# Side-chain swaps in a nanobody against a pentapeptide repeat protein

An asparagine in one of the target's loops stood out at the binding site, because the starting nanobody hydrogen-bonded to it from both CDR1 and CDR2. The target was a pentapeptide repeat-containing protein from Actinomycetes, possibly a single domain of it. Nothing was measured experimentally; all structures and binding effects were computational predictions.

Target sequence: LLLKTSELARAKAPGRKKNPRGAALRGARLSGANLRGANLRGAYLIAADLSRADLRTADLIGADLRDANLRGADLRGAVFLTQPQLNAAHGDPKTHIPPPLTRPTHWT

Starting nanobody: EVQLQASGGGLVQAGGSLRLSCAASRSISELLNIGWYRQAPGKQRELVASISNSDVTSYPDSVKGRFAISRDNAENTVYLQMNSLKPEDTAVYYCNTITLDARGFWGQGTQVTVSS

Modelled complex:
Amino acid sequence: LLLKTSELARAKAPGRKKNPRGAALRGARLSGANLRGANLRGAYLIAADLSRADLRTADLIGADLRDANLRGADLRGAVFLTQPQLNAAHGDPKTHIPPPLTRPTHWT
Amino acid sequence: EVQLQASGGGLVQAGGSLRLSCAASRSISELLNIGWYRQAPGKQRELVASISNSDVTSYPDSVKGRFAISRDNAENTVYLQMNSLKPEDTAVYYCNTITLDARGFWGQGTQVTVSS
């Protein structure tokens, strides 16, 4: 699901926030990407392919991970990652999850 | 779209130093991650340094303590300082970025050759 047309019309947020606007990351092809320590606050990562991405210590506060592919991704040390965010995504046994989060039961 | 220009390679004796530069065509403060990779003949490309949009740096053990990545936002340039160079550091070095809209871009490589 890619929602980029509606997001491209959104007005620019105030201040110095340079985080990605949601449309740019919906369905993003980020398999294997090095995103260690990246600031992804509020990012729209709906249906993004983050398989095998290095997300260690990344800041995911408020990020939308619905249907994101996290198979094999490394989320150790991810900042402010919540259980509902993880539950909305897809992972596998190789996905590394920071404590105290638990592996969603729908992951295979 | 981001264009990346890597430069600063050359021939250097073992124990020497080189500083690589990666100039970006747009503000580097708008990039999620910038990394340096290298590829020696017959080997897979490997990450040697990266810096995030939160200034988190990362290095593999093979170069930790010898290589340092830094950025200068005013010059839109990322640097790789390579010290205590060894013949096994001989490779083509590439810079890479991931933009705020999640697109990956690679620069052209710059050859580093370390003689014994």

Residues are numbered sequentially along each chain, not by an antibody scheme. The asparagine was target Asn34, held by binder Asn33 and Ser50. The rest of the binder's CDR2 lay along target Arg36, Gly37 and Asn39, while CDR1 reached Leu40 and CDR3 rested on Leu30 and Ala33. Each trial made one swap in the baseline, meaning the best design up to that point.

## Trial 1: Ser52Tyr

As a variant of the baseline, Ser52Tyr was predicted to be a much weaker binder. The CDR2 serine had sat against target Gly37 and hydrogen-bonded to its backbone. With tyrosine, the complex could not be modelled reliably. Glycine lets a partner come very close to the main chain, and an aromatic ring probably did not fit that gap.

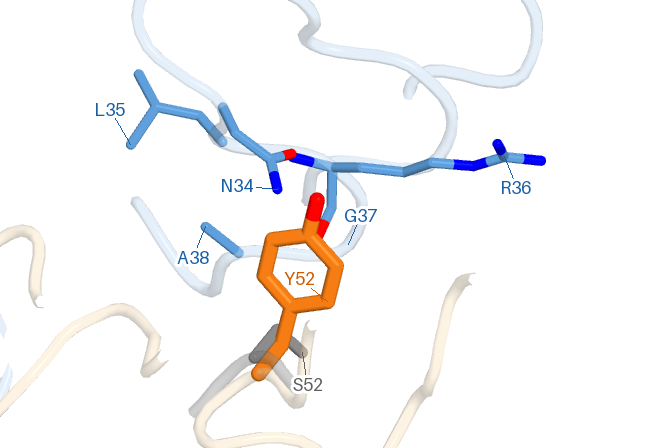
Ser52Tyr overlaid on the earlier pose near target Arg36, Gly37 and Ala38, with the old side chain gray, the new one orange and target residues blue. Each close-up shows one of several predicted models, with close polar atoms joined by dashes; the text follows the consensus of the predictions, so the two can differ.

## Trial 2: Leu100Ile

Applied to the baseline, Leu100Ile was computed to be about neutral for binding. The leucine, in CDR3, had only grazed target Leu25, and isoleucine settled against Ala23 instead. Trading one hydrophobic isomer for another apparently mattered little here, and the swap was not kept.

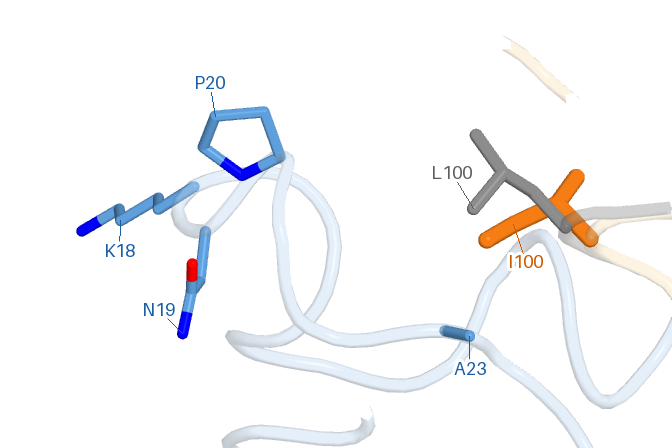
Leu100Ile beside target Lys18, Asn19, Pro20 and Ala23.

## Trial 3: Leu100Glu

For Leu100Glu, predicted binding to the target was higher. Glutamate brushed target Leu25 just as leucine had, so the contacts did not explain the gain. A negative charge may have suited the nearby target Lys18 and Arg21, although no salt bridge appeared. Glu100 joined the baseline.

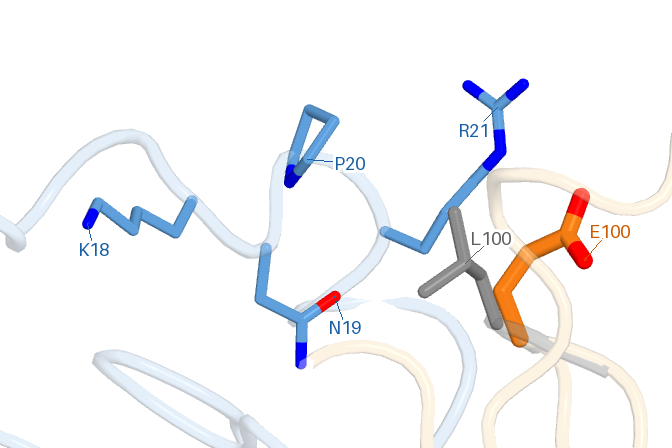
Leu100Glu beside target Lys18, Asn19, Pro20 and Arg21.

## Trial 4: Ile98Ala

Ile98Ala was evaluated for its effect on binding, and the prediction was strongly unfavorable. This CDR3 isoleucine had covered target Ala33, Asn34 and Leu35. The alanine variant gave no trustworthy binding arrangement, likely because a lone methyl group left that part of the interface unfilled.

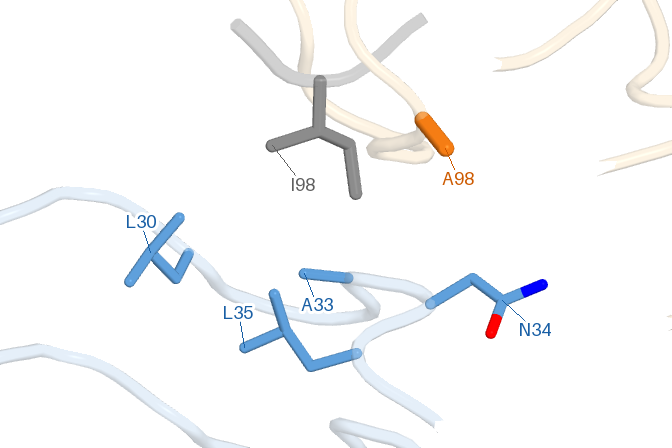
Ile98Ala with target Leu30, Ala33, Asn34 and Leu35.

## Trial 5: Gly104Arg

The Gly104Arg variant of the baseline was predicted to be a much stronger binder. The CDR3 glycine had made no lasting contact. Arginine hydrogen-bonded to the backbone of target Arg29 and Ser31 and lay against Leu30. Its long aliphatic stem can cover a hydrophobic side chain while its guanidinium tip donates to backbone carbonyls, which plausibly accounted for the gain. Arg104 was carried forward alongside Glu100.

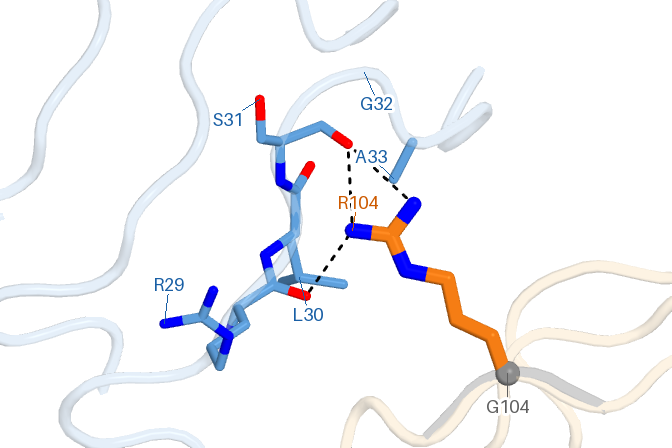
Gly104Arg near target Arg29, Leu30 and Ser31, with the old binder overlaid on the new pose.

## Trial 6: Ile98Leu

Introduced into the baseline, Ile98Leu disfavored binding in the model. Isoleucine had been resting on target Ala33 and Asn34, whereas leucine turned to Leu30 and Leu35. Binder Arg104 also lost its contact with Leu30 and its hydrogen bond to the Arg29 backbone. Together with the alanine result, this suggested that position 98 needed both bulk and isoleucine's particular branching.

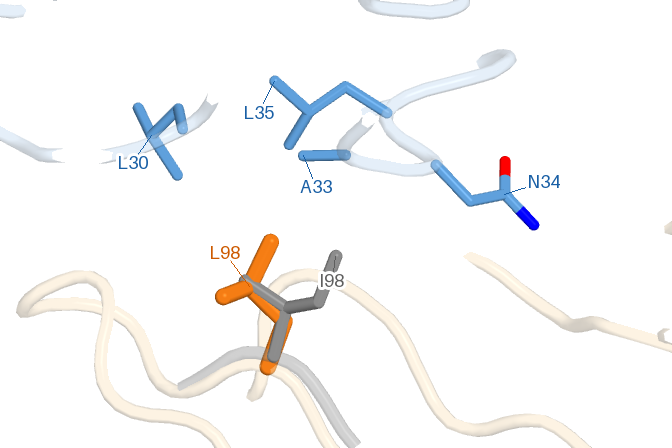
Ile98Leu among target Leu30, Ala33, Asn34 and Leu35.

## Trial 7: Ser52Leu

For Ser52Leu, computed binding was far lower. The serine's close fit and backbone hydrogen bond at target Gly37 gave way to a complex with no dependable placement. Leucine, like tyrosine, is larger than serine and lacks a hydroxyl near the main chain, so both results pointed to a need for a small polar residue.

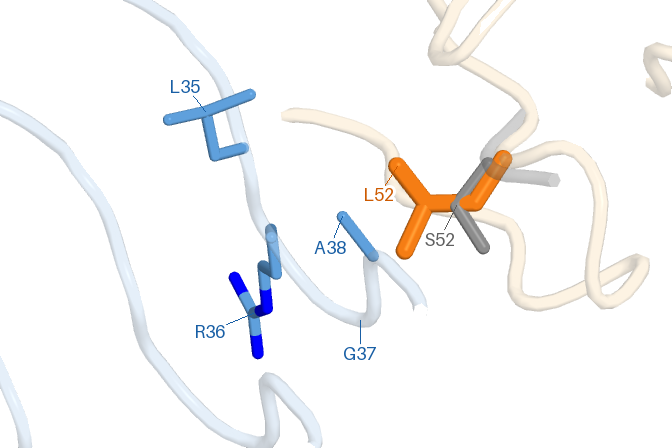
Ser52Leu overlaid on the earlier pose near target Leu35, Arg36, Gly37 and Ala38.

## Trial 8: Ser58Ile

When Ser58Ile was assessed for binding, the computed call was strongly unfavorable. This CDR2 serine had hydrogen-bonded to target Arg36, and with isoleucine the nanobody's position became uncertain. A bulky hydrocarbon was probably a poor neighbor for the charged arginine, though lost polarity could not be separated from added size.

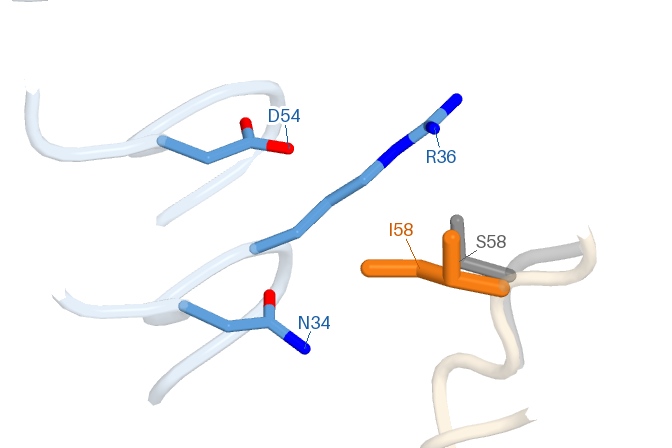
Ser58Ile near target Asn34, Arg36 and Asp54.

## Trial 9: Leu32Asp

Relative to the baseline, Leu32Asp was expected to be a far weaker binder. The CDR1 leucine had nestled against target Leu35 and Leu40, and no convincing complex emerged with aspartate. Placing a carboxylate against those leucines would have removed hydrophobic packing and stripped water from a charge with nothing to repay the cost.

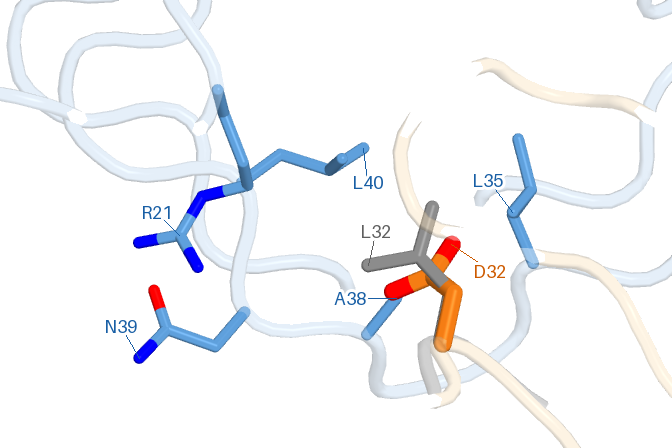
Leu32Asp overlaid on the earlier pose near target Leu35, Ala38, Asn39 and Leu40.

## Trial 10: Ala102Phe

Applied to the baseline, Ala102Phe was predicted to favor binding. The CDR3 alanine had reached only target Leu30. Phenylalanine kept that contact and spread across Pro14, Gly15, Ala28 and Leu45, apparently filling a largely nonpolar space that alanine had left open.

Other contacts formed too: binder Leu32 met target Pro14, binder Ile98 met target Leu35, and binder Glu100 made a backbone-to-backbone hydrogen bond with target Gly15. Phe102 entered the baseline with Glu100 and Arg104.

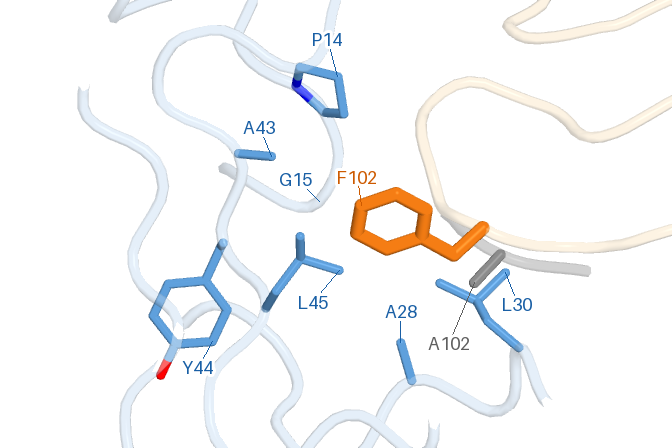
Ala102Phe among target Pro14, Gly15, Ala28, Leu30 and Leu45.

## Trial 11: Asn53Gln

For Asn53Gln, modelled binding was much lower. The CDR2 asparagine had lain against target Asn39 and hydrogen-bonded to its backbone, but glutamine hardly reached that residue. In CDR1, Leu32 came off target Leu35 and Leu40, and Asn33 stopped packing against target Asn34.

A regained hydrogen bond from binder Ser58 to target Arg36 and a new contact from binder Phe102 to target Leu40 did not compensate. The extra methylene seemed to misplace the amide and unsettle the neighboring loop.

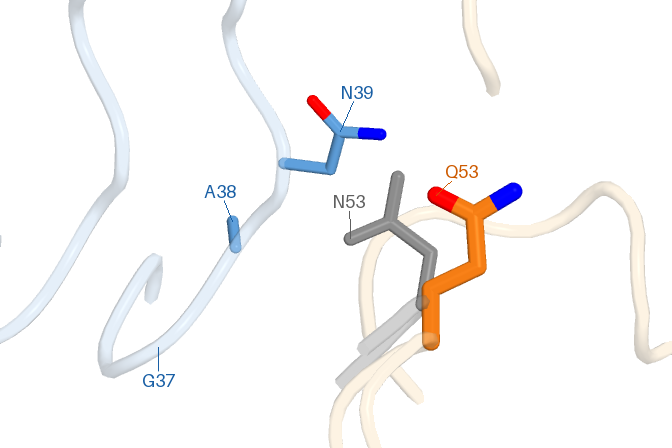
Asn53Gln beside target Gly37, Ala38 and Asn39.

## Trial 12: Leu32Phe

Leu32Phe was evaluated against the baseline, and its predicted effect on binding was unfavorable. Leucine had bridged target Pro14, Leu35 and Leu40, while phenylalanine kept only Leu40. Binder Phe102 shifted off Pro14 and picked up Leu40 and Ala43. The contact from binder Ile98 to Ala33 and the backbone bond from binder Glu100 to Gly15 both disappeared. Hydrophobicity alone was evidently not enough, and the ring may have crowded CDR3.

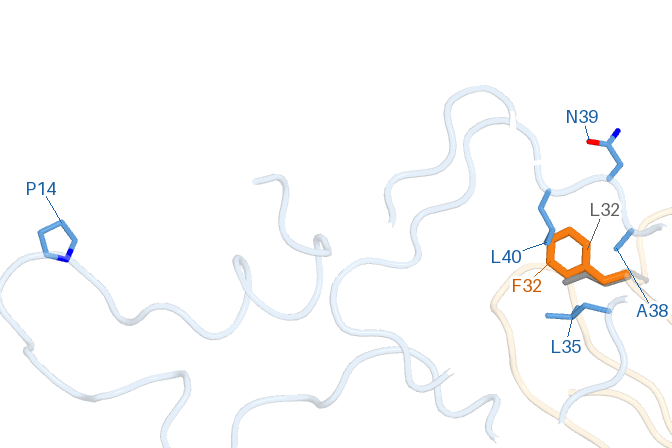
Leu32Phe with target Pro14, Leu35 and Leu40.

## Trial 13: Arg104Asp

As a variant of the baseline, Arg104Asp was computed to be a weaker binder. Aspartate held no stable contact, giving up arginine's hydrogen bonds to the backbone of target Arg29 and Ser31 and its packing against Leu30. It was probably too short, and a carboxylate cannot donate hydrogen bonds to carbonyls.

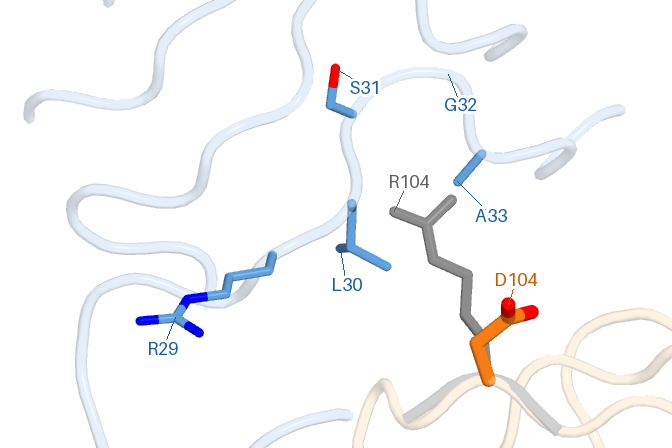
Arg104Asp near target Arg29, Leu30 and Ser31.

## Trial 14: Leu32Pro

Placed in the baseline, Leu32Pro was predicted to disfavor binding. Where leucine had packed against target Pro14, Leu35 and Leu40, proline only skimmed Leu35 and Ala38. Binder Phe102 again picked up Leu40 and Ala43, and binder Ile98 again lost Ala33. Proline's compact ring likely lacked the reach and may have constrained CDR1. All the swaps here were consistent with a site shaped for a leucine-sized hydrophobe.

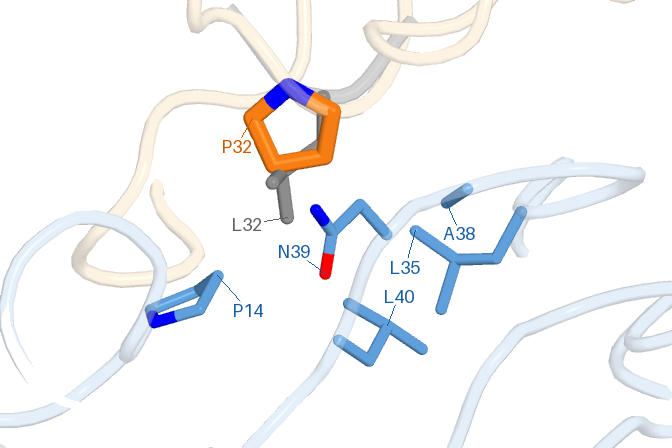
Leu32Pro with target Pro14, Leu35, Ala38 and Leu40.

## Trial 15: Ser54Ile

For Ser54Ile, expected binding was lower. The CDR2 serine had lightly touched target Gly37, Ala38 and Asn39, and isoleucine stayed just as marginal at Gly37 and Asn39. That small difference did not explain the loss. A β-branched hydrophobe may simply have suited this peripheral loop position less well.

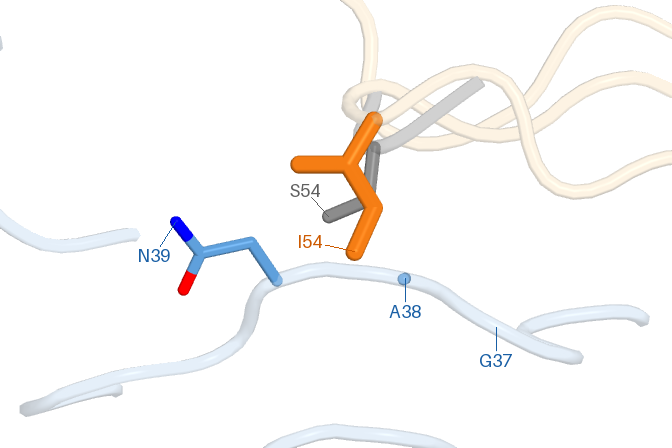
Ser54Ile near target Gly37, Ala38 and Asn39.

## Trial 16: Ser50Arg

The computed verdict on Ser50Arg was strongly unfavorable for binding. The CDR2 serine had hydrogen-bonded to target Asn34. Arginine instead pressed against Asn34 and Arg36 and bonded to the Arg36 backbone. Binder Tyr37, in the framework, gained a hydrogen bond to Asn34, while binder Asn33 lost its packing there. The new contacts did not make a better interface, perhaps because the long side chain crowded Asn34 and brought positive charge close to Arg36.

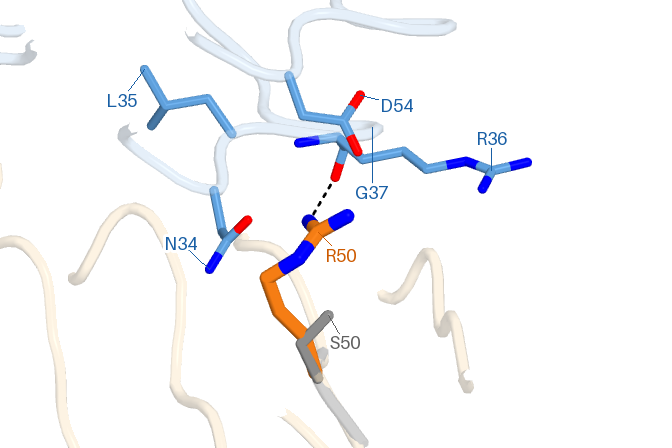
Ser50Arg with target Asn34, Arg36, Gly37 and Asp54.

## Trial 17: Arg104Leu

Compared with the baseline, Arg104Leu was predicted to be a much weaker binder. Leucine kept neither the backbone hydrogen bonds to target Arg29 and Ser31 nor the contact with Leu30, although binder Phe102 gained a contact with Leu40. Since glycine, aspartate and leucine all failed to engage here, arginine's advantage probably lay in combining reach with hydrogen-bond donors.

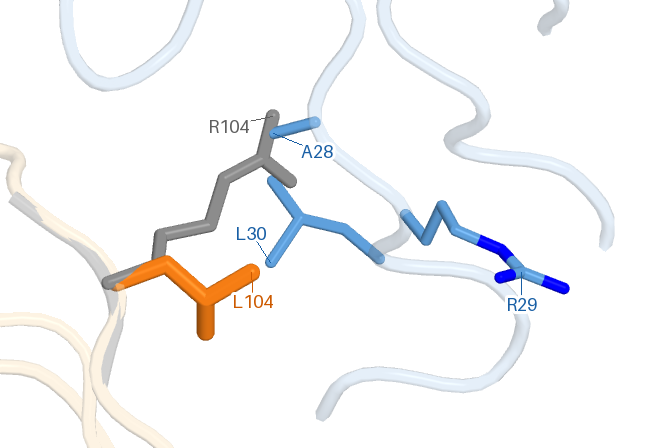
Arg104Leu near target Ala28, Arg29 and Leu30, with the old binder overlaid on the new pose.

## Trial 18: Asp101Tyr

Applied to the baseline, Asp101Tyr left predicted binding about the same. The CDR3 aspartate had leaned on target Lys18, and tyrosine made only glancing contact with Lys17. The tolerance of so different a side chain suggested that the Lys18 contact contributed little. The baseline kept Asp101.

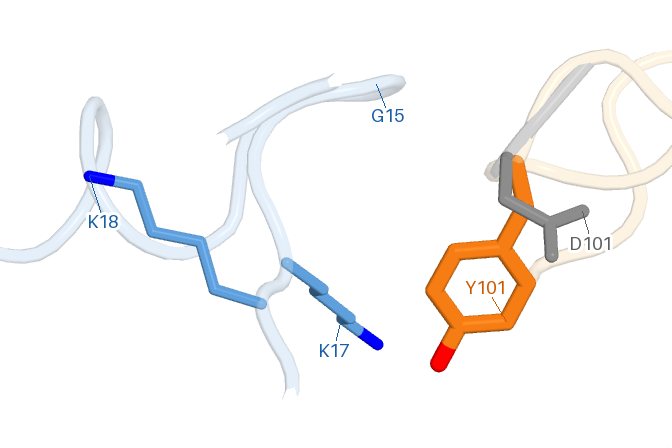
Asp101Tyr near target Gly15, Lys17 and Lys18.

## The resulting design

The best design was Leu100Glu + Ala102Phe + Gly104Arg, with every retained swap in CDR3. It was predicted to bind far better than the starting nanobody, and its interface was modelled with confidence.

Final nanobody: EVQLQASGGGLVQAGGSLRLSCAASRSISELLNIGWYRQAPGKQRELVASISNSDVTSYPDSVKGRFAISRDNAENTVYLQMNSLKPEDTAVYYCNTITEDFRRFWGQGTQVTVSS

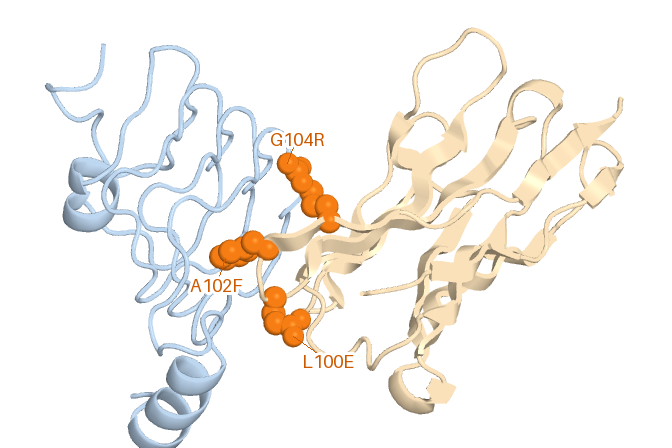
The whole final complex, with the target pale blue, the binder pale orange and the side chains that differ from the start shown as orange spheres.

## What this target wants from a binder

Along the target's stretch from Asn34 to Asn39, the predictions favored short polar side chains. Binder Ser50 and Asn33 held Asn34, Ser52 and Asn53 bonded to the backbone of Gly37 and Asn39, and Ser58 lay against Arg36, though its hydrogen bond came and went. Every enlargement tried in CDR2 lowered predicted binding, even asparagine to glutamine.

On the nonpolar surface, the predictions favored hydrophobes of the right shape: binder Leu32 against target Pro14, Leu35 and Leu40, binder Ile98 against Ala33 and Leu35, and binder Phe102 between Pro14, Ala28, Leu30 and Leu45. They also favored arginine at 104, long enough to cross target Leu30 and bond to the backbone of Arg29 and Ser31. At the edge, glutamate was preferred at 100 for uncertain reasons, and 101 accepted aspartate or tyrosine.

The predictions argued against adding bulk to CDR2, putting a charge or a ring at 32, shrinking or rebranching Ile98, and replacing Arg104 with a shorter side chain that cannot donate hydrogen bonds.